# Designing a minibinder against a bacterial VRR-NUC domain-containing protein

Target sequence: MIESDFTRAVHKKIPATVRKWKINDNFFGGVSDAFYRRLDGVGSPTWVEYKYIKALPKRESTLIVPKLSAQQRVWLEEAEAAGEKAFVIVGYKSKGVVYALDELDGITCEEFQKRLQSYQQLADVITASVQM

Starting binder sequence: SKKKKRLKKEIEALKAQAAAALAAGDPDATLAYWWRILRAKHELEPDDYAGWDLPTKAEFIDVTSRVGRDRFQ

Modelled complex:
Amino acid sequence: MIESDFTRAVHKKIPATVRKWKINDNFFGGVSDAFYRRLDGVGSPTWVEYKYIKALPKRESTLIVPKLSAQQRVWLEEAEAAGEKAFVIVGYKSKGVVYALDELDGITCEEFQKRLQSYQQLADVITASVQM
Amino acid sequence: SKKKKRLKKEIEALKAQAAAALAAGDPDATLAYWWRILRAKHELEPDDYAGWDLPTKAEFIDVTSRVGRDRFQ
Repeated sequence: MIESDFTRAVHKKIPATVRKWKINDNFFGGVSDAFYRRLDGVGSPTWVEYKYIKALPKRESTLIVPKLSAQQRVWLEEAEAAGEKAFVIVGYKSKGVVYALDELDGITCEEFQKRLQSYQQLADVITASVQM
Repeated sequence: SKKKKRLKKEIEALKAQAAAALAAGDPDATLAYWWRILRAKHELEPDDYAGWDLPTKAEFIDVTSRVGRDRFQ
């Protein structure tokens, strides 16, 4: 399984009332790959950077740090400063963990495993985020 | 295939046009070319874009200009 397979599986659980755009930045670097908002335009949108890891570190105390470029981090921070929502989803097998921007220095492997959510749970986080 | 070759050539031409518009300080043209690249990529790589919506040009420009506006100054 690769990142695109994981993202696709999450999207199958997101209702059609949520717009899902892959921005595909060829110019600036750092623009988040995924943008979500309500189809009716109510509320503010959400920016998501997807990452995928194939293996867990062996030690439970090892930090799992999403590999974001400086430009990717700045984009998410600018989105939050503009009043929009931004977070990172790190996938592992058929599950994933939502990282807030203040967690991007890492979560221990132990905490990561405790926080693993299903595709439906991740889709529900995204769907709820665009309601406000 | 012929279609994929045509689309790849179209994308490269659009990238050159977008770069020229950016250098000329024309953000509307830059974003319009970027949107055309995105549209062509949906057609070129349908598996990569499965489950993603294609925005209208107006929606795309609205969204991309809000967060990245400092980059177009």

All structures and binding effects here are computed rather than measured, and may be mistaken.

## The second and third helices

The first variant changes binder Leu38 to Phe, Glu59 to Met and Val63 to Leu. Against the starting design, which is the incumbent, it is predicted to bind far more weakly. In the incumbent, Glu59 of the third helix forms a salt bridge with target Arg19, and Val63 nestles among target Trp21, Phe35 and Trp47. Leu38, on the second helix, only grazes the target. The variant cannot be placed reliably, so crowding by the larger Leu63 or Phe38 is only a possibility.

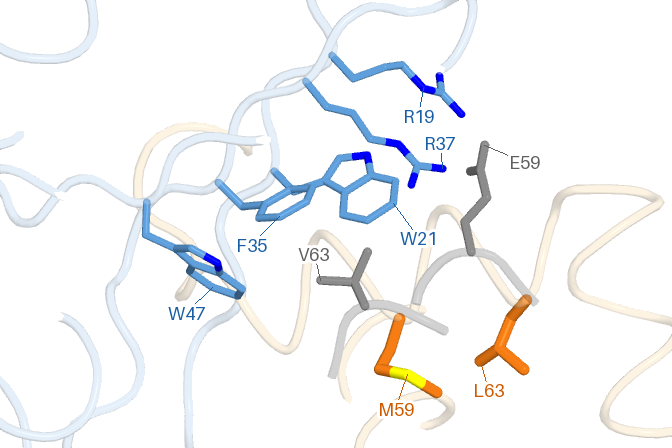
Val63 to Leu and Glu59 to Met are overlaid on the starting pose near target Arg19, Trp21 and Trp47, with old side chains gray, new ones orange and target residues blue. The close-ups each come from a single predicted structure, whose polar contacts are dashed; a bond that most other predictions lack is treated as absent in the text.

Given binder Trp34 to Asn, Asp47 to Glu and Gly68 to Val, binding is expected to be about the same, and the incumbent stays. Trp34, on the second helix, covers target Ile23, Asp25, Phe27 and Phe28, whereas Asn34 reaches only Phe27. In the loops, Glu47 loses a backbone hydrogen bond to target Arg8, while Val68 settles against target Phe28. That new hydrophobic contact may offset the lost ring.

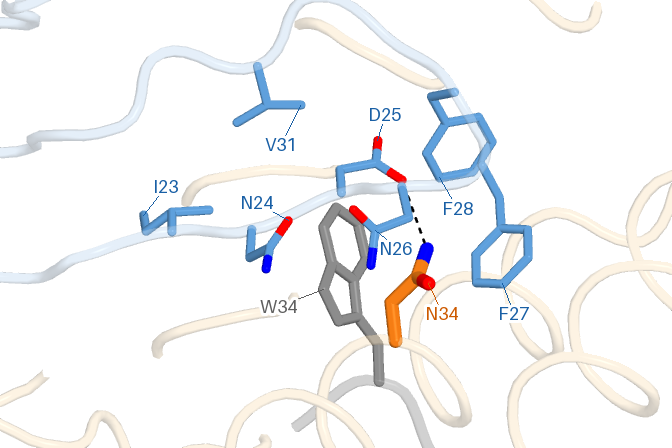
Trp34 to Asn is shown with target Ile23, Asp25, Phe27 and Phe28.

Changing binder Lys41 to Tyr and Asp70 to Arg makes predicted binding much weaker. Lys41, on the second helix, lies against target Asn24, and Asp70, in the tail, sits near the like charge of target Glu78. Arginine should relieve that repulsion, which casts suspicion on the bulky tyrosine, but no dependable complex emerges to confirm this.

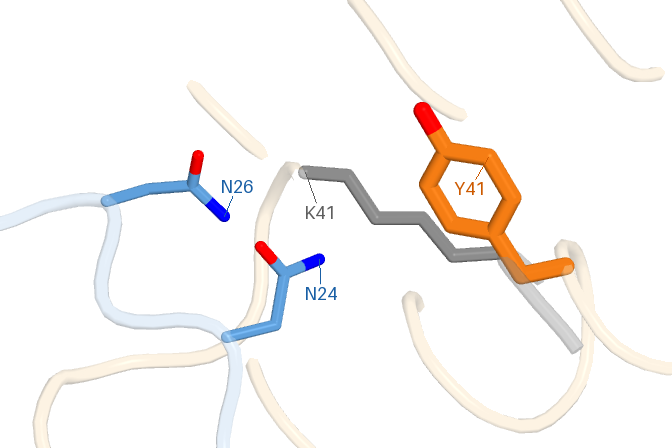
Lys41 to Tyr is overlaid on the starting pose beside target Asn24 and Asn26.

## The central loop and the target strand

Next come binder Trp52 to Glu, Pro55 to Trp and Glu59 to Trp. Compared with the incumbent, the variant is modelled as a far weaker binder. Trp52 normally lodges among target Thr7, His11, Lys20, Trp21, Lys22 and Ala34, while Pro55 and Glu59 lean on Trp21. Glutamate cannot supply an indole's broad nonpolar surface, a plausible reason that the variant finds no settled position, though the other substitutions may contribute.

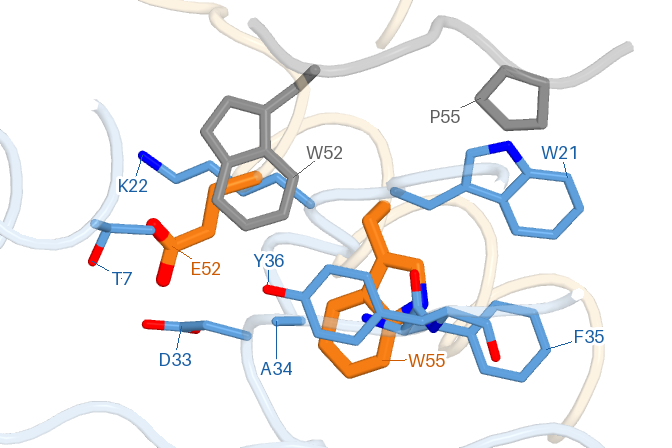
Trp52 to Glu and Pro55 to Trp are overlaid on the starting pose near target Thr7, Trp21 and Lys22.

With binder Lys15 to Gln and Asp53 to Trp, expected binding is diminished. Lys15, on the first helix, has only a glancing contact with target Asn26 to lose. Trp53 keeps the backbone-to-backbone hydrogen bond with target Lys20 and adds contact with Arg19 and Trp21, but gives up aspartate's side-chain bond to the Lys20 backbone. More contact evidently does not guarantee a better design.

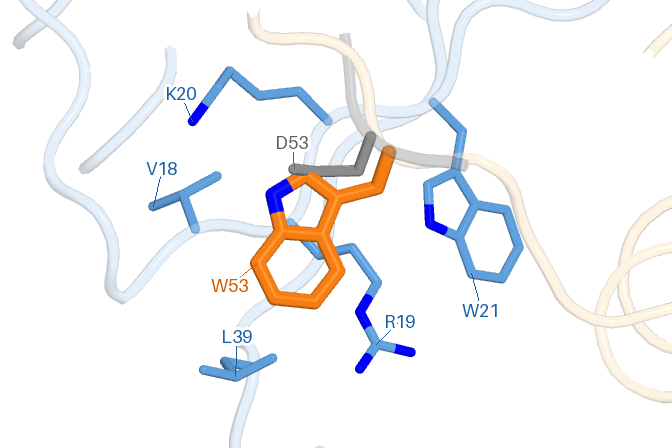
Asp53 to Trp is shown with target Arg19, Lys20 and Trp21.

## Binder position 41 and the surrounding interface

Changing binder Ile37 to Met, Leu38 to Tyr and Lys41 to Asn makes computed binding far weaker. In the incumbent, this face of the second helix holds Ile37 against target Phe27 and Lys41 against target Asn24. The more polar replacements at 38 and 41 may fit poorly, but the variant's placement is too uncertain to tell.

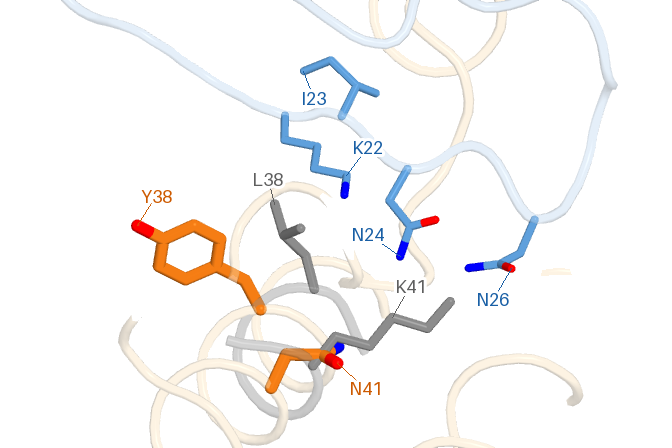
Leu38 to Tyr and Lys41 to Asn are overlaid on the starting pose near target Lys22, Ile23 and Asn24.

A variant with binder Lys41 to Leu, Val63 to Ala and Ser65 to Leu is predicted to bind much less tightly than the incumbent. No clear binding mode emerges. Ser65 has no lasting target contact to lose, but alanine probably underfills the target's aromatic patch around Val63, and Leu41 offers no polar group to target Asn24.

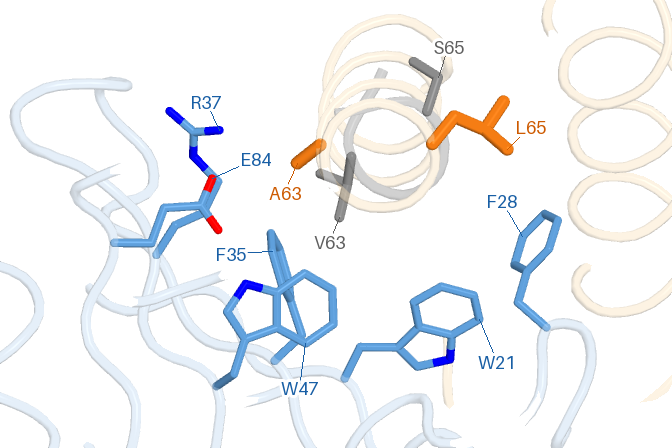
Val63 to Ala and Ser65 to Leu are shown with target Trp21, Phe35 and Trp47.

Given binder Lys41 to Gln and Phe72 to Gly, expected binding is essentially unaltered, so neither substitution is kept. Gln41, long and polar like lysine, hydrogen-bonds to target Asn24. Gly72 gives up the tail ring's contact with target Phe28, but binder Val67 now meets that residue, and binder Arg66 gains a salt bridge with target Glu78. These adjustments may compensate for the missing ring.

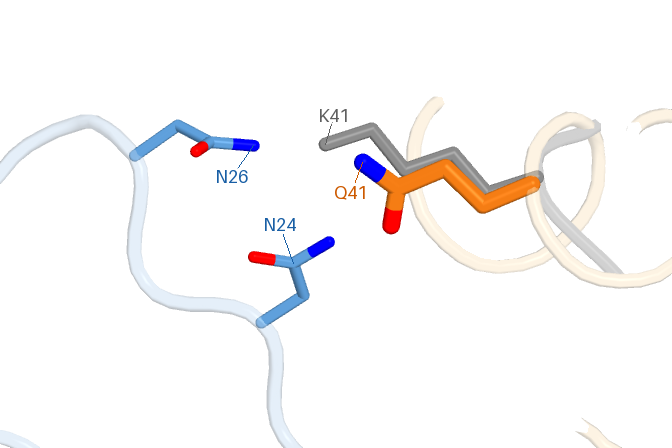
Lys41 to Gln is shown with target Asn24 and Asn26.

Changing binder Ile37 to Arg, Tyr49 to Glu and Glu59 to Pro sharply weakens predicted binding. The complex is poorly defined, and each substitution has a plausible cost. Arginine brings charge to a hydrophobic contact with target Phe27, and proline can disrupt the third helix. Glutamate removes a loop tyrosine that rests on target Lys22 and hydrogen-bonds to Asn24.

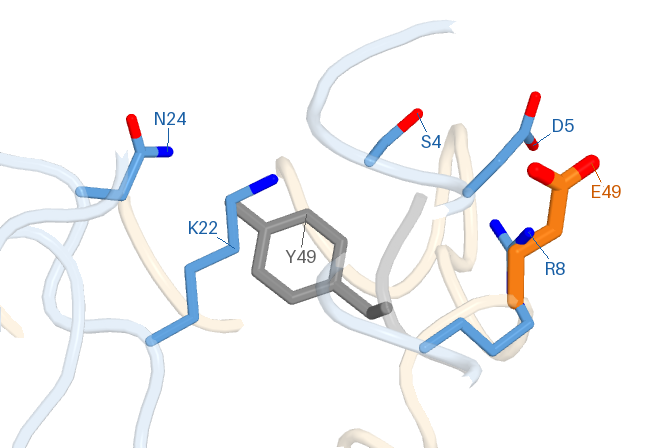
Tyr49 to Glu is overlaid on the starting pose near target Arg8, Lys22 and Asn24.

Pairing binder Lys41 to Tyr with Ser65 to Ala gives a variant modelled to bind far more weakly than the incumbent. Again it cannot be positioned with confidence. Ser65 makes no steady target contact, and Tyr41 has now fared badly with different partners, strengthening the inference that a rigid ring is unsuitable beside target Asn24.

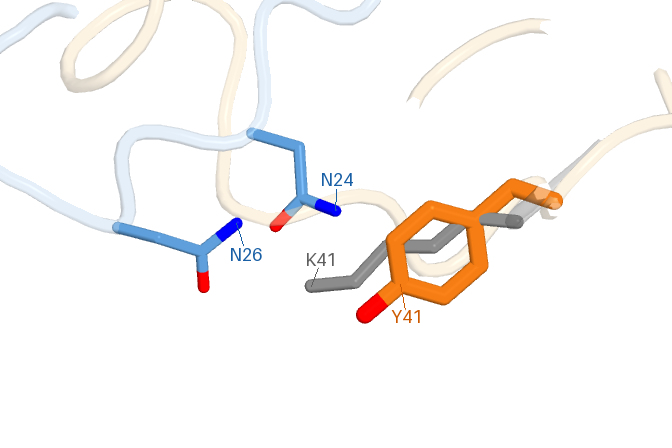
Target Asn24 and Asn26 are drawn with Lys41 to Tyr, overlaid on the starting pose.

## The central loop and the tail

With binder Gly51 to Asp and Pro55 to Gly, expected binding is greatly diminished. Gly51 skims target His11 and Lys20, and Pro55 rests on target Trp21. Glycine permits unusual backbone angles while proline restricts motion, so replacing both may unsettle the loop that presents Trp52. There is no reliable structure of the variant to check this.

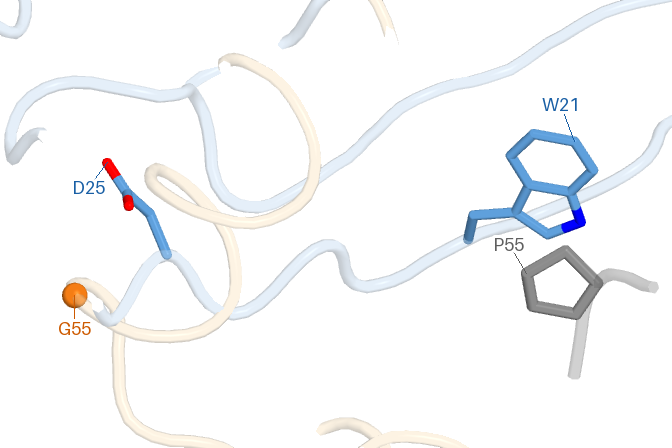
Pro55 to Gly is overlaid on the starting pose near target Trp21 and Asp25.

Changing binder Asp53 to Thr and Arg71 to Trp makes predicted binding much stronger, and this variant becomes the incumbent. Thr53 preserves the backbone pairing with target Lys20, and its branched side chain generally suits an extended backbone. Trp71 gives up a salt bridge with target Glu78, but lies across target Gly30, Val31, Gln71, Val74 and Trp75 and forms a backbone hydrogen bond with Gly29.

The binder also shifts. Its Leu38 reaches target Phe27 and its Lys41 forms a salt bridge with target Asp25, while the bridge from Glu59 to target Arg19 is lost. Neither substitution can be credited alone.

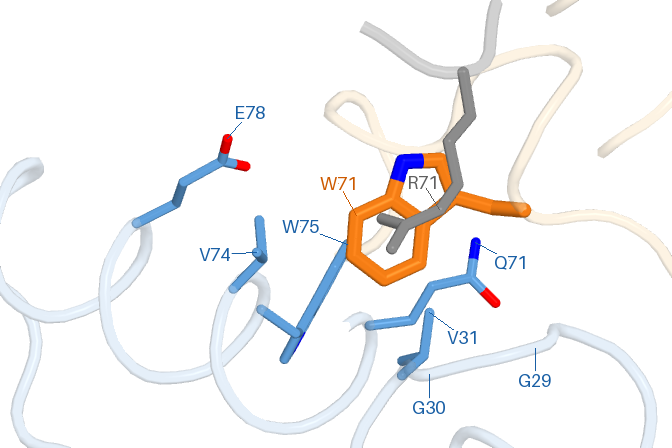
Arg71 to Trp is shown near target Gly29, Val74, Trp75 and Glu78, with the earlier binder overlaid on the variant's pose.

The following variant changes binder Lys41 to Met, Asp70 to Glu and Trp71 to Arg. Against the new incumbent, it is predicted to bind far more weakly. Met41 loses both the salt bridge with target Asp25 and the contact with Phe27, and Glu70 brings negative charge close to target Glu78. Arg71 still engages target Gly29, Gln71, Trp75 and Glu78, so the electrostatic costs at 41 and 70 are the likelier explanation.

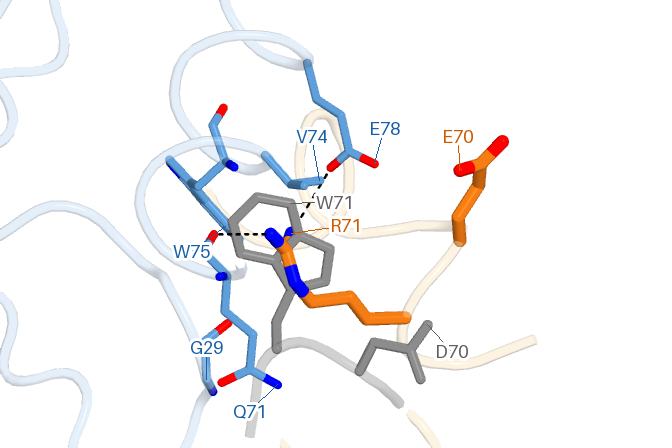
Trp71 to Arg and Asp70 to Glu are shown near target Gly29, Trp75 and Glu78, with the earlier binder overlaid on the variant's pose.

## Around target Phe27 and Trp21

Given binder Leu38 to Phe and Lys41 to Asn, expected binding falls steeply. Both original residues press against target Phe27 in the incumbent. Asparagine is short and uncharged, so it cannot reproduce the salt bridge to target Asp25, and phenylalanine may crowd the site. Each substitution has appeared in an earlier unfavorable combination, and once more no trustworthy arrangement is found.

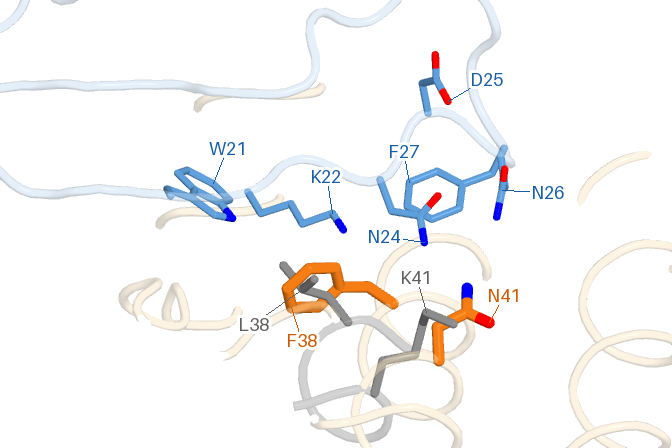
Lys41 to Asn and Leu38 to Phe are shown with target Asn24, Asp25 and Phe27.

Changing binder Asp47 to Gln, Thr53 to Tyr and Pro55 to Leu makes modelled binding far weaker. Asp47 now only brushes target Arg8, so the other positions probably matter more. Although the variant's position is unresolved, the result fits earlier hints that the loop along target Lys20 and Trp21 prefers a small residue at 53 and proline at 55.

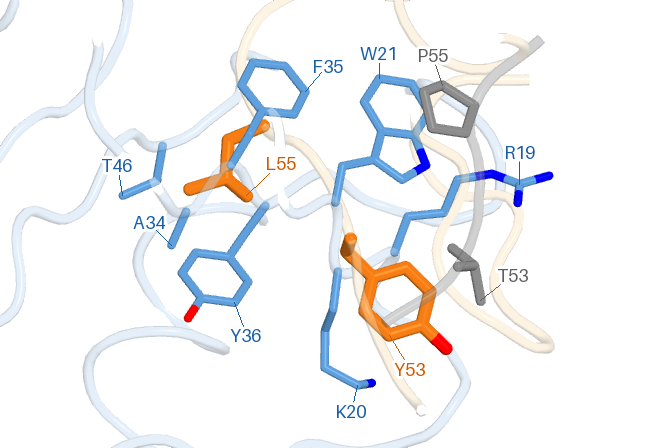
Thr53 to Tyr and Pro55 to Leu are overlaid on the earlier pose near target Arg19, Lys20 and Trp21.

## The tail and the target helix

Another variant carries binder Lys9 to Glu, Arg69 to Glu and Trp71 to Arg. It is predicted to bind far more tightly than the incumbent and replaces it. Arg71 retains the backbone pairing with target Gly29 and the contact with Trp75, and its side chain hydrogen-bonds to the backbones of target Gly29 and Gln71. Binder Arg66 gains a salt bridge with target Glu84.

Neither position 9, in the first helix, nor position 69, in the tail, touches the target steadily before or after. Their charge reversals may act indirectly, and the contacts do not fully explain so large a gain.

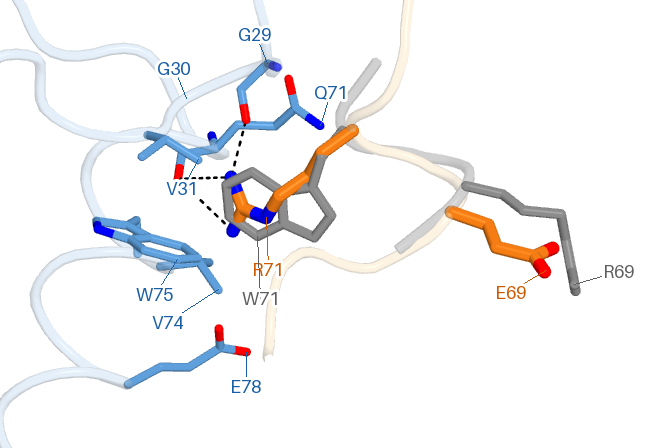
Trp71 to Arg and Arg69 to Glu are shown with target Gly29, Gln71, Trp75 and Glu78.

With binder Val63 to Tyr and Arg66 to Ile, binding is expected to be greatly reduced. Val63 fits among target Trp21, Ile23, Phe35 and Trp47, where tyrosine is probably too large. Isoleucine cannot replace the salt bridges from Arg66 to target Glu78 and Glu84. Either change could explain why no convincing complex is modelled.

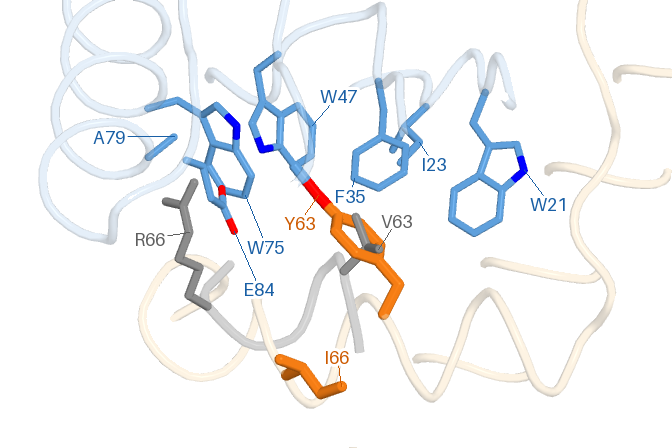
Val63 to Tyr and Arg66 to Ile are shown with target Trp21, Phe35, Trp47, Trp75 and Glu84.

Changing binder Thr53 to Asn and Arg71 to Tyr makes predicted binding much weaker. Asn53 keeps the backbone pairing with target Lys20 and adds a side-chain hydrogen bond, like the original aspartate. Tyr71 loses the hydrogen bonds to target Gly29 and Gln71 and the contact with Trp75, merely grazing target Phe27, Phe28 and Gly29. The visible losses point to position 71, although a cost from removing threonine cannot be excluded.

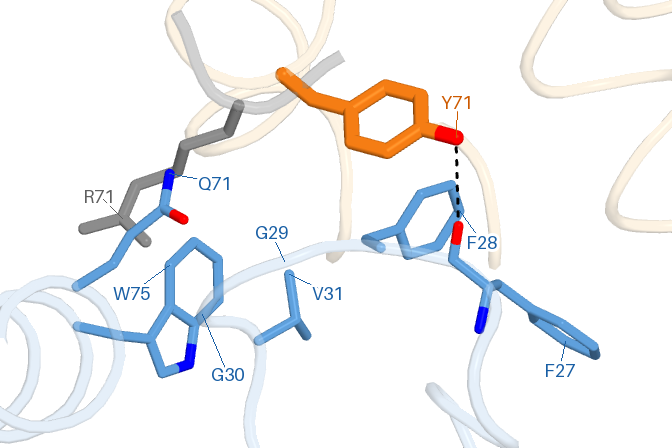
Arg71 to Tyr is shown with target Phe28, Gly29, Gln71 and Trp75.

## The whole interface

The best design overall carries Lys9 to Glu, Asp53 to Thr and Arg69 to Glu, with binder position 71 back at its original arginine. It is predicted to bind far more tightly than the starting design, through a confidently modelled interface.

Final binder sequence: SKKKKRLKEEIEALKAQAAAALAAGDPDATLAYWWRILRAKHELEPDDYAGWTLPTKAEFIDVTSRVGEDRFQ

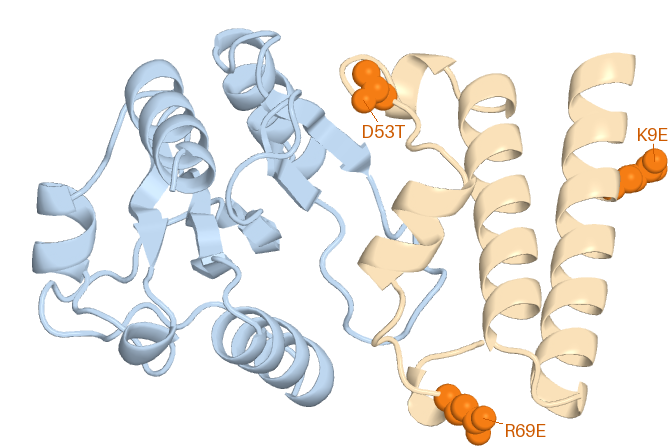
The final complex is shown with the target pale blue, the binder pale orange and the side chains that differ from the start as orange spheres.

The predictions favor a binder that covers the target's aromatic residues and hydrogen-bonds to the backbone nearby. Along the target strand bearing Lys20 and Trp21, they favor a large aromatic at binder position 52, a small residue such as threonine at 53, proline at 55 and a compact valine at 63.

Against target Phe27 and Phe28, they favor a hydrophobic helix face including binder Ile37 and Leu38, with Lys41 and Tyr49 supplying polar partners for target Asp25. In the tail, binder Arg66 complements target Glu78 and Glu84. Binder position 71 does best when it pairs with target Gly29 and reaches Trp75, as either arginine or tryptophan can in a suitable context.

The predictions disfavor variants with aromatic, nonpolar or short residues at binder position 41, rings at 38 or 53, a change of size at 63, or the loss of Trp52 or Pro55. Negative charge near target Glu78 also looks best avoided. Every variant combines substitutions, so each of these preferences remains an inference.